# Reading a minibinder's interface with a thioesterase

The surface this binder covers on 4-hydroxybenzoyl-CoA thioesterase, a protein from Gammaproteobacteria, includes an exposed strand, the loop that follows it, and a neighboring helix with the loop leading into it. The strand offers backbone hydrogen bonds, and the side chains around it are a mix of nonpolar, polar and charged groups.

Target sequence: MSETGTTQEETTYRVRVFYEDTDASGVVYHANYLKYLERARTCWLEAHGHSHTALAEQFGIVFTLADANLQFKAPARLDDEIEVVTRVAERRRARIIFEQTIHCKNSLLIQARFTVACVRIHDFRPCAVPEFLQKEMQ

Starting minibinder, 87 residues: GAEVEAFYDPEENSFVIKVRNLEVPDKTVYIRVSMPYLFQDIDPDSEAQIRRVMGYYLEIAMLFGATPEQFEGMLRTLKRVLREHRQ

Folding the sequences together gives this model.
């Protein structure tokens, strides 16, 4: 089960690890962390009043993943409840840099940094992050 | 396609896979795994465990443009790093 918490600077996305998320040894498949991290960024966007679908339909933009730095420090295991903490580390004209961590009971499991690029949906050229979204970055 | 580099980073004491997409500008991932974590996950004498875990890293790398043909190269590097940094 997952839920989102919000502060001025950080959002939290909670997820429980289910059997389907894990390999035979009971640890989360490494690629599934990318799914948790992406969902957390989507939840961050929604906590700030927007959605990927609305941005695409109303403004013709989409965010695409340009750069990722993933540090695996400890595994999550079956039945763990993990928290993904998301914050914006930096904003640029056409990019947002997110810093995210994954914790279980205050132990750091994953540290990640993602650069997402704002592009026009029709030609995939870089474009500026909308002003209304820039103002809500903290 | 992607350029894939696998190496040991002594500053972080980590095995690193860098994947740079050749078709999409500025699309790069760094997968960093600390050596203590890696040795918890892999017995360096177990071919099956090494291959299993490298498969997980390849899965991530393929999201950034790597291909299955690059598996054996990454695997050879992982085996070398594990051997050189045995505890």
């Amino acid at each position: 089960m997952s839920e989102t918490g919000t502060t001025q600077e950080e959002t939290t996305y909670r997820v429980r690890v289910f059997y389907e998320d894990t390999d035979a040894s009971g640890v989360v498949y490494h690629a599934n962390y990318l799914k948790y991290l992406e969902r957390a960024r989507t939840c961050w966007l929604e906590a700030h009043g927007h959605s990927h679908t609305a941005l695409a339909e109303q403004f013709g933009i989409v965010f695409t993943l340009a750069d990722a730095n993933l540090q695996f420090k400890a595994p999550a295991r079956l039945d763990d409840e993990i928290e993904v903490v998301t914050r914006v580390a930096e904003r640029r004209r056409a990019r947002i840099i997110f810093e995210q961590t994954i914790h279980c009971k205050n132990s750091l499991l994953i540290q990640a940094r993602f650069t997402v690029a704002c592009v026009r949906i029709h030609d995939f050229r870089p474009c500026a992050v909308p002003e209304f979204l820039q103002k809500e970055m903290q | 396609g992607a350029e894939v580099e696998a190496f040991y980073d002594p500053e972080e004491n980590s095995f690193v896979i860098k994947v740079r997409n050749l078709e999409v500008p500025d699309k790069t991932v760094y997968i960093r795994v600390s050596m203590p974590y890696l040795f918890q996950d892999i017995d360096p004498d177990s071919e099956a465990q090494i291959r299993r875990v490298m498969g997980y890293y390849l899965e991530i790398a393929m999201l950034f443009g790597a291909t299955p043909e690059q598996f054996e190269g990454m695997l050879r590097t992982l085996k070398r790093v594990l051997r050189e940094h045995r505890q």

In the starting design, the binder's third strand pairs with the target strand from A66 to F72. Its first helix meets the target loop at K73 to P75, and its second helix faces target D23, H30 and their neighbors. Each trial alters the incumbent, the best design so far, and is compared with it. All structures and outcomes here are computed, not measured in an assay.

## The second helix and the strand beside it

Trial 1 changes F to V at position 64, and computed binding is about the same. On the binder's second helix, F64 rests against target L65 and A68, while the smaller valine has no stable partner. New hydrogen bonds from binder T28 and S34 to the target may offset that loss. The starting design remains the incumbent.

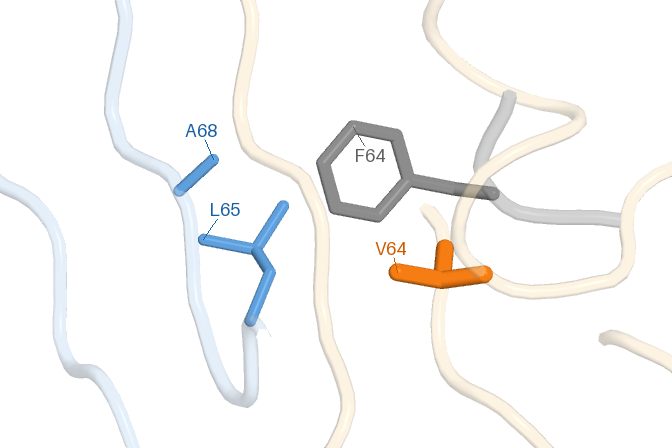
F to V at position 64, with the old side chain gray, the new one orange, and target L65 and A68 blue. The close-ups each come from a single predicted structure, whose polar contacts are dashed; the text follows the consensus of the predictions, so the two can differ.

Trial 2 combines I to L at position 31 with F to V at position 64. According to the prediction, the pair makes the binder worse at holding the target. On the third strand, I31 leans on target F72, whereas leucine only grazes target L70. Since V64 alone is tolerated, the leucine's different branching is the likely problem, by itself or together with the valine. Neither is kept.

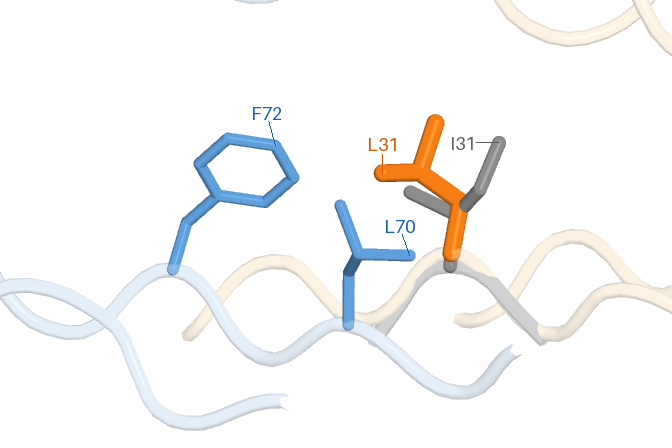
I to L at position 31, beside target L70 and F72.

Trial 3 brings K to Y at position 27 and I to W at position 31, and predicted binding deteriorates sharply. In the incumbent's third strand, K27 pairs its backbone with target A66, and I31 meets target F72. The variant cannot be placed reliably on the target, so its contacts are unknown. Tryptophan may be too bulky here, but neither substitution is isolated, and both are dropped.

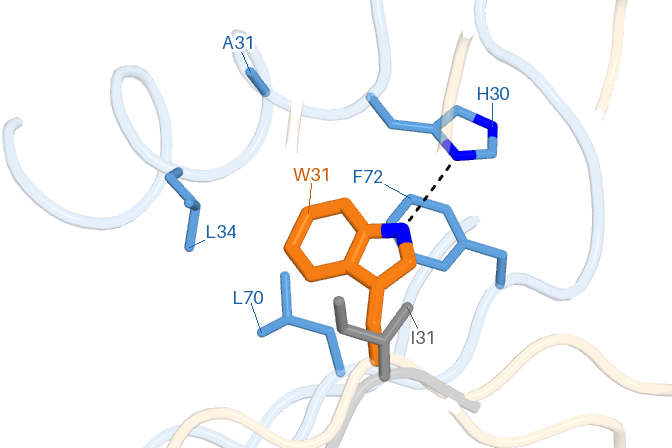
I to W at position 31, with target H30, A31, L34, L70 and F72.

In trial 4, the binder bearing I to V at position 60 is expected to engage the target about as tightly as the incumbent does. From the second helix, I60 reaches target H30, A31, L34 and F72. Valine, one carbon smaller, retains H30 and A31. Binder F64 picks up target L34, which may compensate. The incumbent keeps its isoleucine.

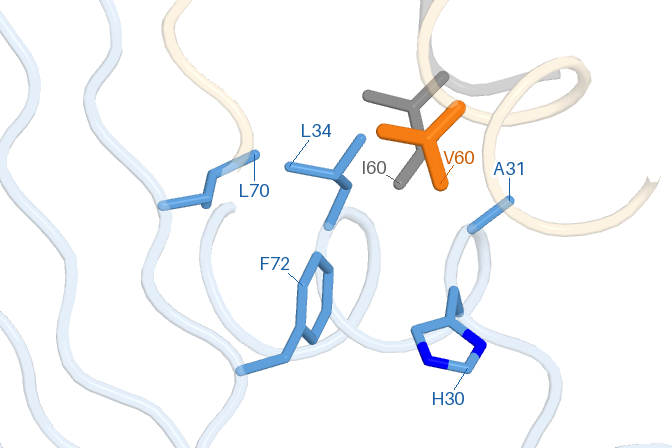
I to V at position 60, among target H30, A31, L34, L70 and F72.

## Both helices and the middle of the paired strand

Trial 5 changes Y to L at position 37 and Y to Q at position 56. The model says this strengthens the interface, and both substitutions are carried forward. On the first helix, L37 still covers target F72 through P75 but lacks tyrosine's hydrogen bond to target H30. On the second, the slimmer Q56 preserves a hydrogen bond to target D23 and adds one to the backbone of H30. Binder S34 also pairs with target F72, while binder D26 loses its salt bridge to target R95. This trial alone cannot divide the credit.

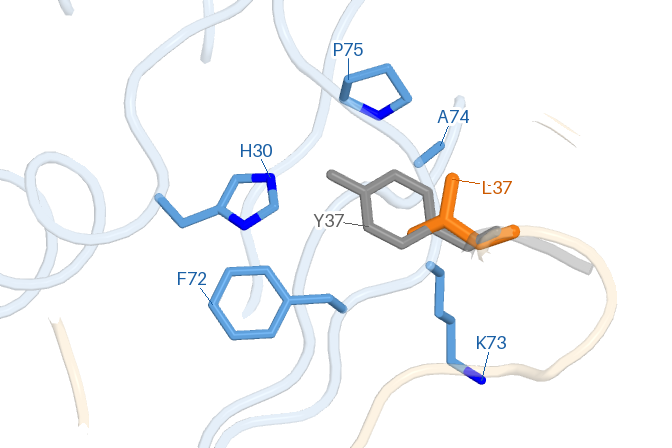
Y to L at position 37, with target H30 and F72 through P75.

For trial 6, F to S at position 64, the computation gives much weaker binding, so F64 stays. Its contact with target L65 disappears in the variant, along with a hydrogen bond between binder T28 and target D67. Valine also loses the L65 contact, at no clear cost in the starting design, so serine's polarity or the changed background may explain the difference.

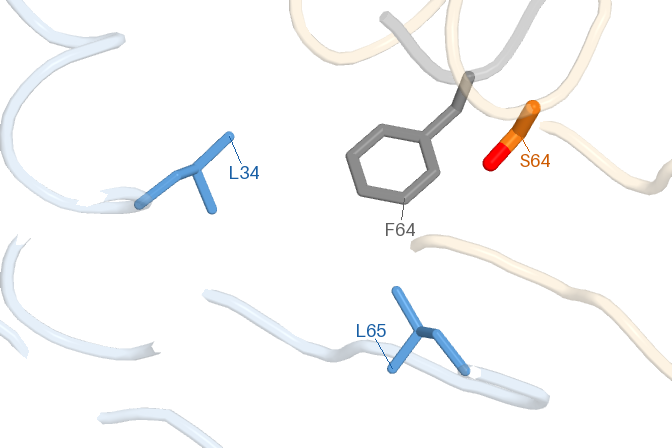
F to S at position 64, near target L34 and L65.

Trial 7 makes Y to T at position 30, and the binder is predicted to hold the target better. T30 joins the incumbent. Both residues pair their backbones with target A68 and L70 and touch N69. Nearby, binder D26 regains its salt bridge to target R95, and binder T28 now bonds to target D67 through its side chain. Threonine branches close to the backbone and generally suits strands, so it may steady this one.

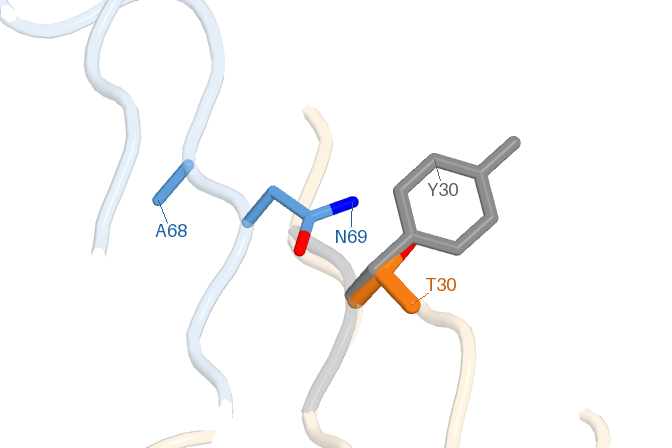
Y to T at position 30, opposite target A68 and N69.

Trial 8 applies I to V at position 60 to the current incumbent, and modelled binding falls steeply. Valine again loses target L34 and F72, but this time binder F64 gains nothing in return. Binder Q56 also loses its bond to the backbone of target H30, and binder E59 leaves target A31. I60 stays. A substitution that is harmless in one background can be costly in another.

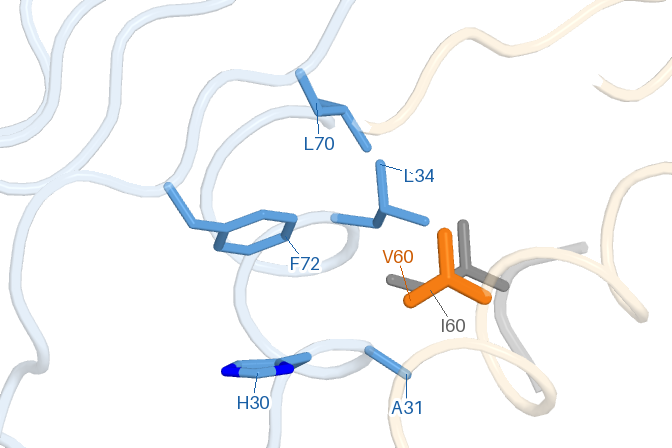
I to V at position 60, facing target H30, A31, L34, L70 and F72.

In trial 9, the binder with L to Y at position 37 is predicted to engage the target more tightly, and it becomes the incumbent. Tyrosine keeps the packing along target F72 through P75 and restores the hydrogen bond to target H30, while binder I60 now also reaches target L70. This reversal suggests that Q56 is behind the gain in trial 5, although the backgrounds differ at position 30.

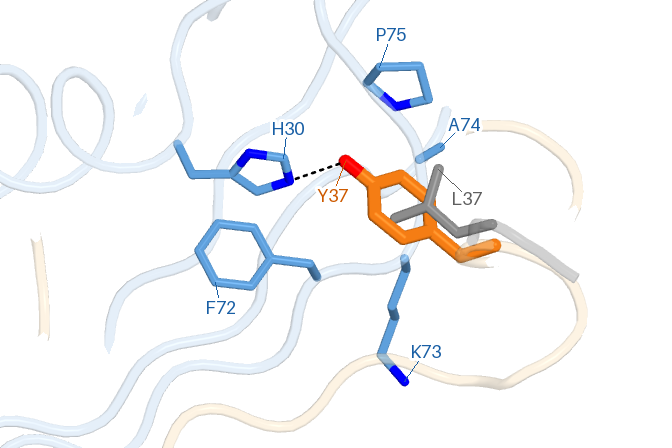
L to Y at position 37, alongside target H30 and F72 through P75.

## The salt bridges and the nonpolar center

Trial 10 pairs D to E at position 26 with R to Y at position 52. The model says the interface weakens, and neither is kept. In a binder loop, E26 has aspartate's charge but loses the salt bridge to target R95. On the second helix, Y52 replaces a salt bridge to target D23 with a hydrogen bond and packing, and binder Q56 loses its own bond to D23. Either substitution, or both, could be responsible.

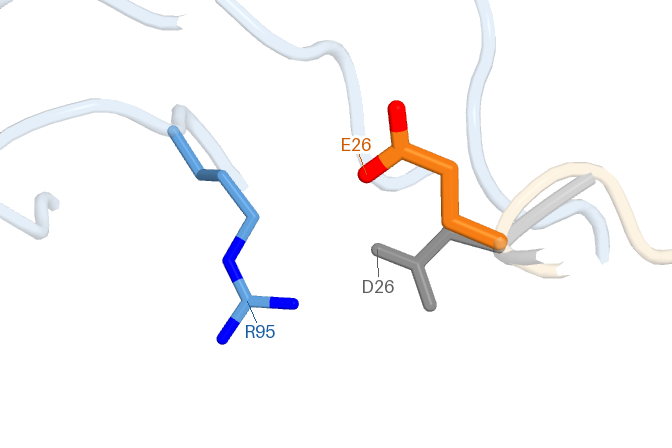
D to E at position 26, with target R95.

Trial 11 changes I to L at position 60, and computed binding is far weaker. Leucine still touches target H30, A31, L34 and F72 but misses L70. Binder E59 loses target A31, and binder D41 comes close to target D23, another negative charge. The two side chains have identical atoms, which suggests that this site is sensitive to shape as well as greasiness. I60 is retained.

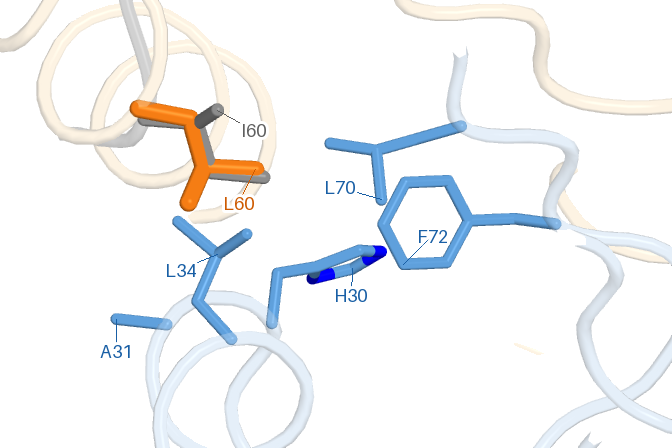
I to L at position 60, among target H30, A31, L34, L70 and F72.

Trial 12 makes D to F at position 26 and I to S at position 60. The prediction has this binder holding the target much less well, so the incumbent stands. F26 gives up the salt bridge to target R95 and only brushes A66. Small, polar S60 abandons isoleucine's broad packing and scarcely reaches target L34. Earlier results make position 60 the stronger suspect, though it is not isolated here.

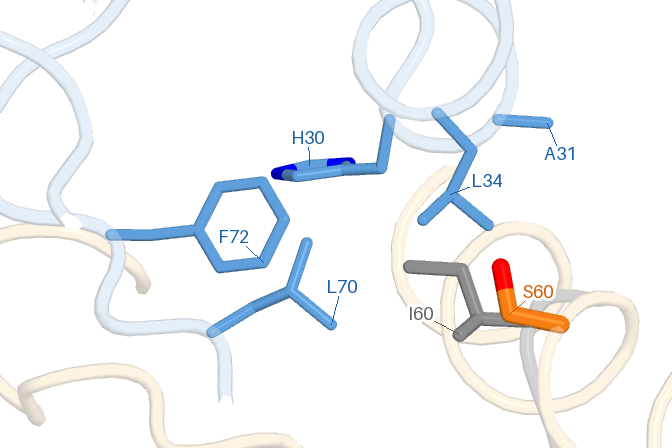
I to S at position 60, with target H30, A31, L34, L70 and F72.

## The target's loops and the ends of the paired strand

Trial 13 brings D to I at position 41 and Y to L at position 57. Predicted binding improves, and both are carried forward. On the first helix, D41 hardly meets target H30, whereas I41 settles against the nonpolar ring of target P75. On the second helix, L57 maintains tyrosine's contact with H30. Added packing and the removal of a negative charge near target D23 are plausible reasons, but the gain belongs to the pair.

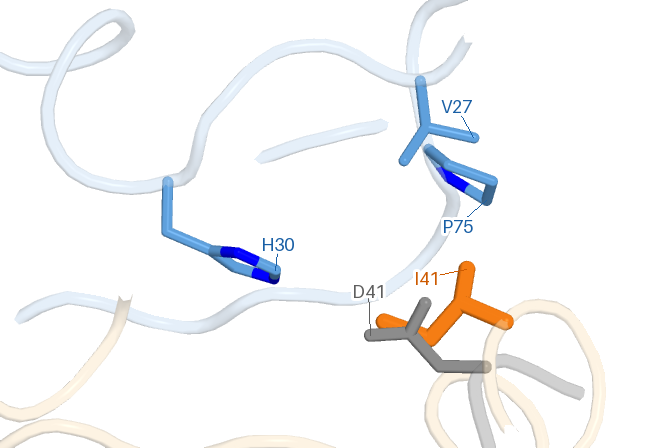
D to I at position 41, near target V27, H30 and P75.

In trial 14, the binder bearing D to V at position 26 is expected to bind about as tightly as the incumbent, which stays. Valine cannot form the salt bridge to target R95 and merely skims A66. That bridge therefore looks dispensable here, and its loss alone is an unlikely explanation for trials 10 and 12.

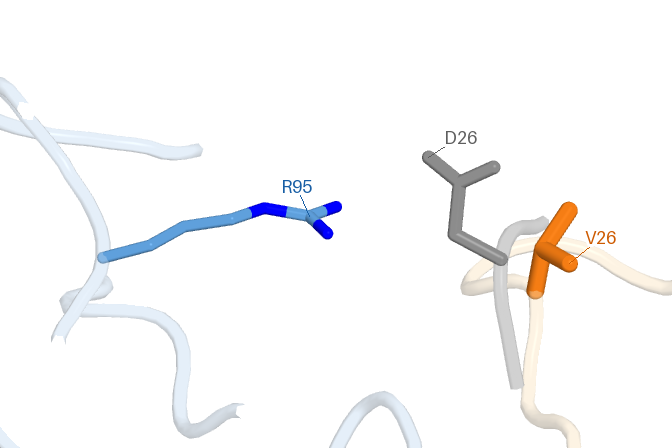
D to V at position 26, with target R95.

Trial 15 changes Y to M at position 37, and the model says the interface is about as strong as before. Methionine loses the hydrogen bond to target H30 but still lies against it and along F72 through P75. Leucine lacks that H30 contact, so reaching the histidine may matter more than bonding to it. New target contacts from binder V29 and S34 may also help. Y37 stays.

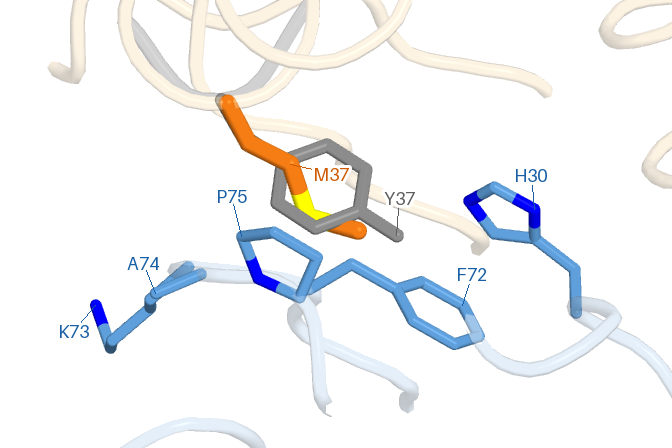
Y to M at position 37, beside target H30 and F72 through P75.

For trial 16, R to G at position 32, computed binding is essentially unaltered. This third-strand position loses its side-chain contact with target Q71 but keeps its backbone hydrogen bonds to L70 and F72, and binder T30 regains target N69. The backbone appears to do the important work. The incumbent is unchanged.

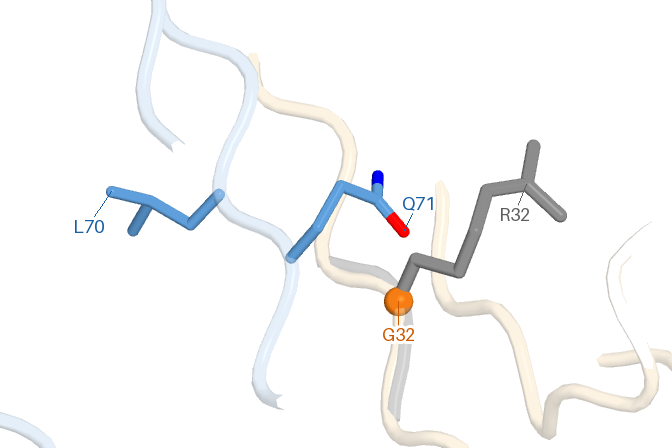
R to G at position 32, opposite target L70 and Q71.

Trial 17, R to W at position 32, makes the binder no better or worse at holding the target, according to the prediction. Like arginine, tryptophan rests on target Q71 and pairs its backbone with L70 and F72. Tolerance of both the smallest and the largest residue suggests an uncrowded position. R32 remains.

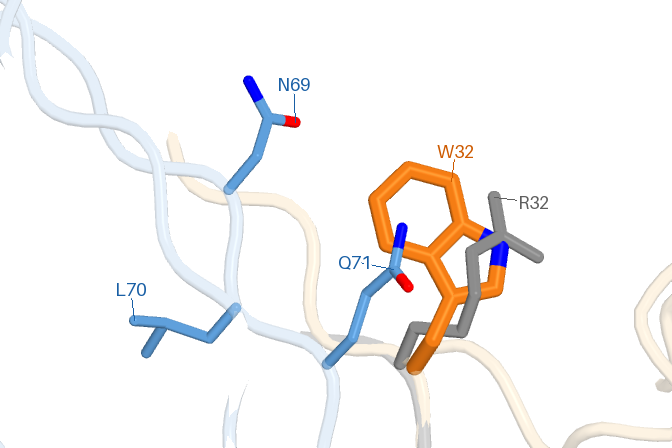
R to W at position 32, with target N69, L70 and Q71.

Trial 18 combines R to I at position 52 with Q to G at position 56, and predicted binding holds roughly steady. On the second helix, I52 touches target D23 without a salt bridge. G56 loses glutamine's bonds to target D23 and H30, but its backbone bonds to Y29. New contacts from binder K27, V53 and E59 may make up the difference. The earlier gain involving position 56 could thus owe as much to removing tyrosine's bulk as to glutamine's bonds. Neither substitution is kept.

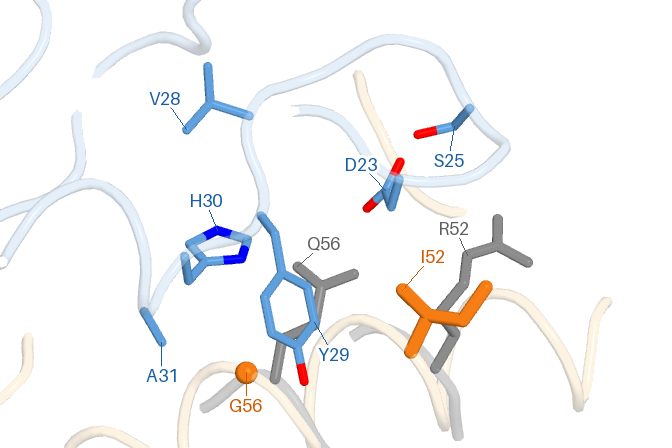
Q to G at position 56 and R to I at position 52, with target residues including D23, Y29 and H30.

## The interface as a whole

The best design overall comes from trial 13 and is predicted to bind far better than the start. It carries Y to T at position 30, D to I at position 41, Y to Q at position 56 and Y to L at position 57, and its interface is modelled with confidence.

Final sequence: GAEVEAFYDPEENSFVIKVRNLEVPDKTVTIRVSMPYLFQIIDPDSEAQIRRVMGQLLEIAMLFGATPEQFEGMLRTLKRVLREHRQ

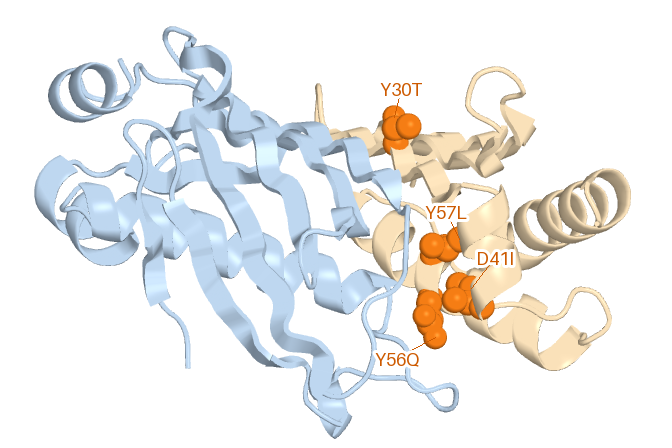
The final complex, with the target pale blue, the binder pale orange, and side chains that differ from the start as orange spheres.

The predictions favor a binder strand that pairs with target A66 through F72. Along it, threonine is preferred to tyrosine at binder position 30, and isoleucine is the safest choice at 31, against target F72. The side chain at binder position 32 can vary widely, and loop position 26 can do without its charge.

On the binder's helices, the clearest preference is isoleucine at 60, set among target H30, A31, L34, L70 and F72. Position 64 favors a nonpolar residue, and position 37 a long one, tyrosine or methionine, that spans target H30 and the loop through P75. Binder I41 and L57 are favored as a pair. Near target D23, glutamine seems preferable to tyrosine at binder position 56, though glycine serves about as well when accompanied by I52.

The predictions argue against serine at binder position 64, against combining Y27 with W31 or E26 with Y52, and above all against shrinking or reshaping I60 once the surrounding interface has improved.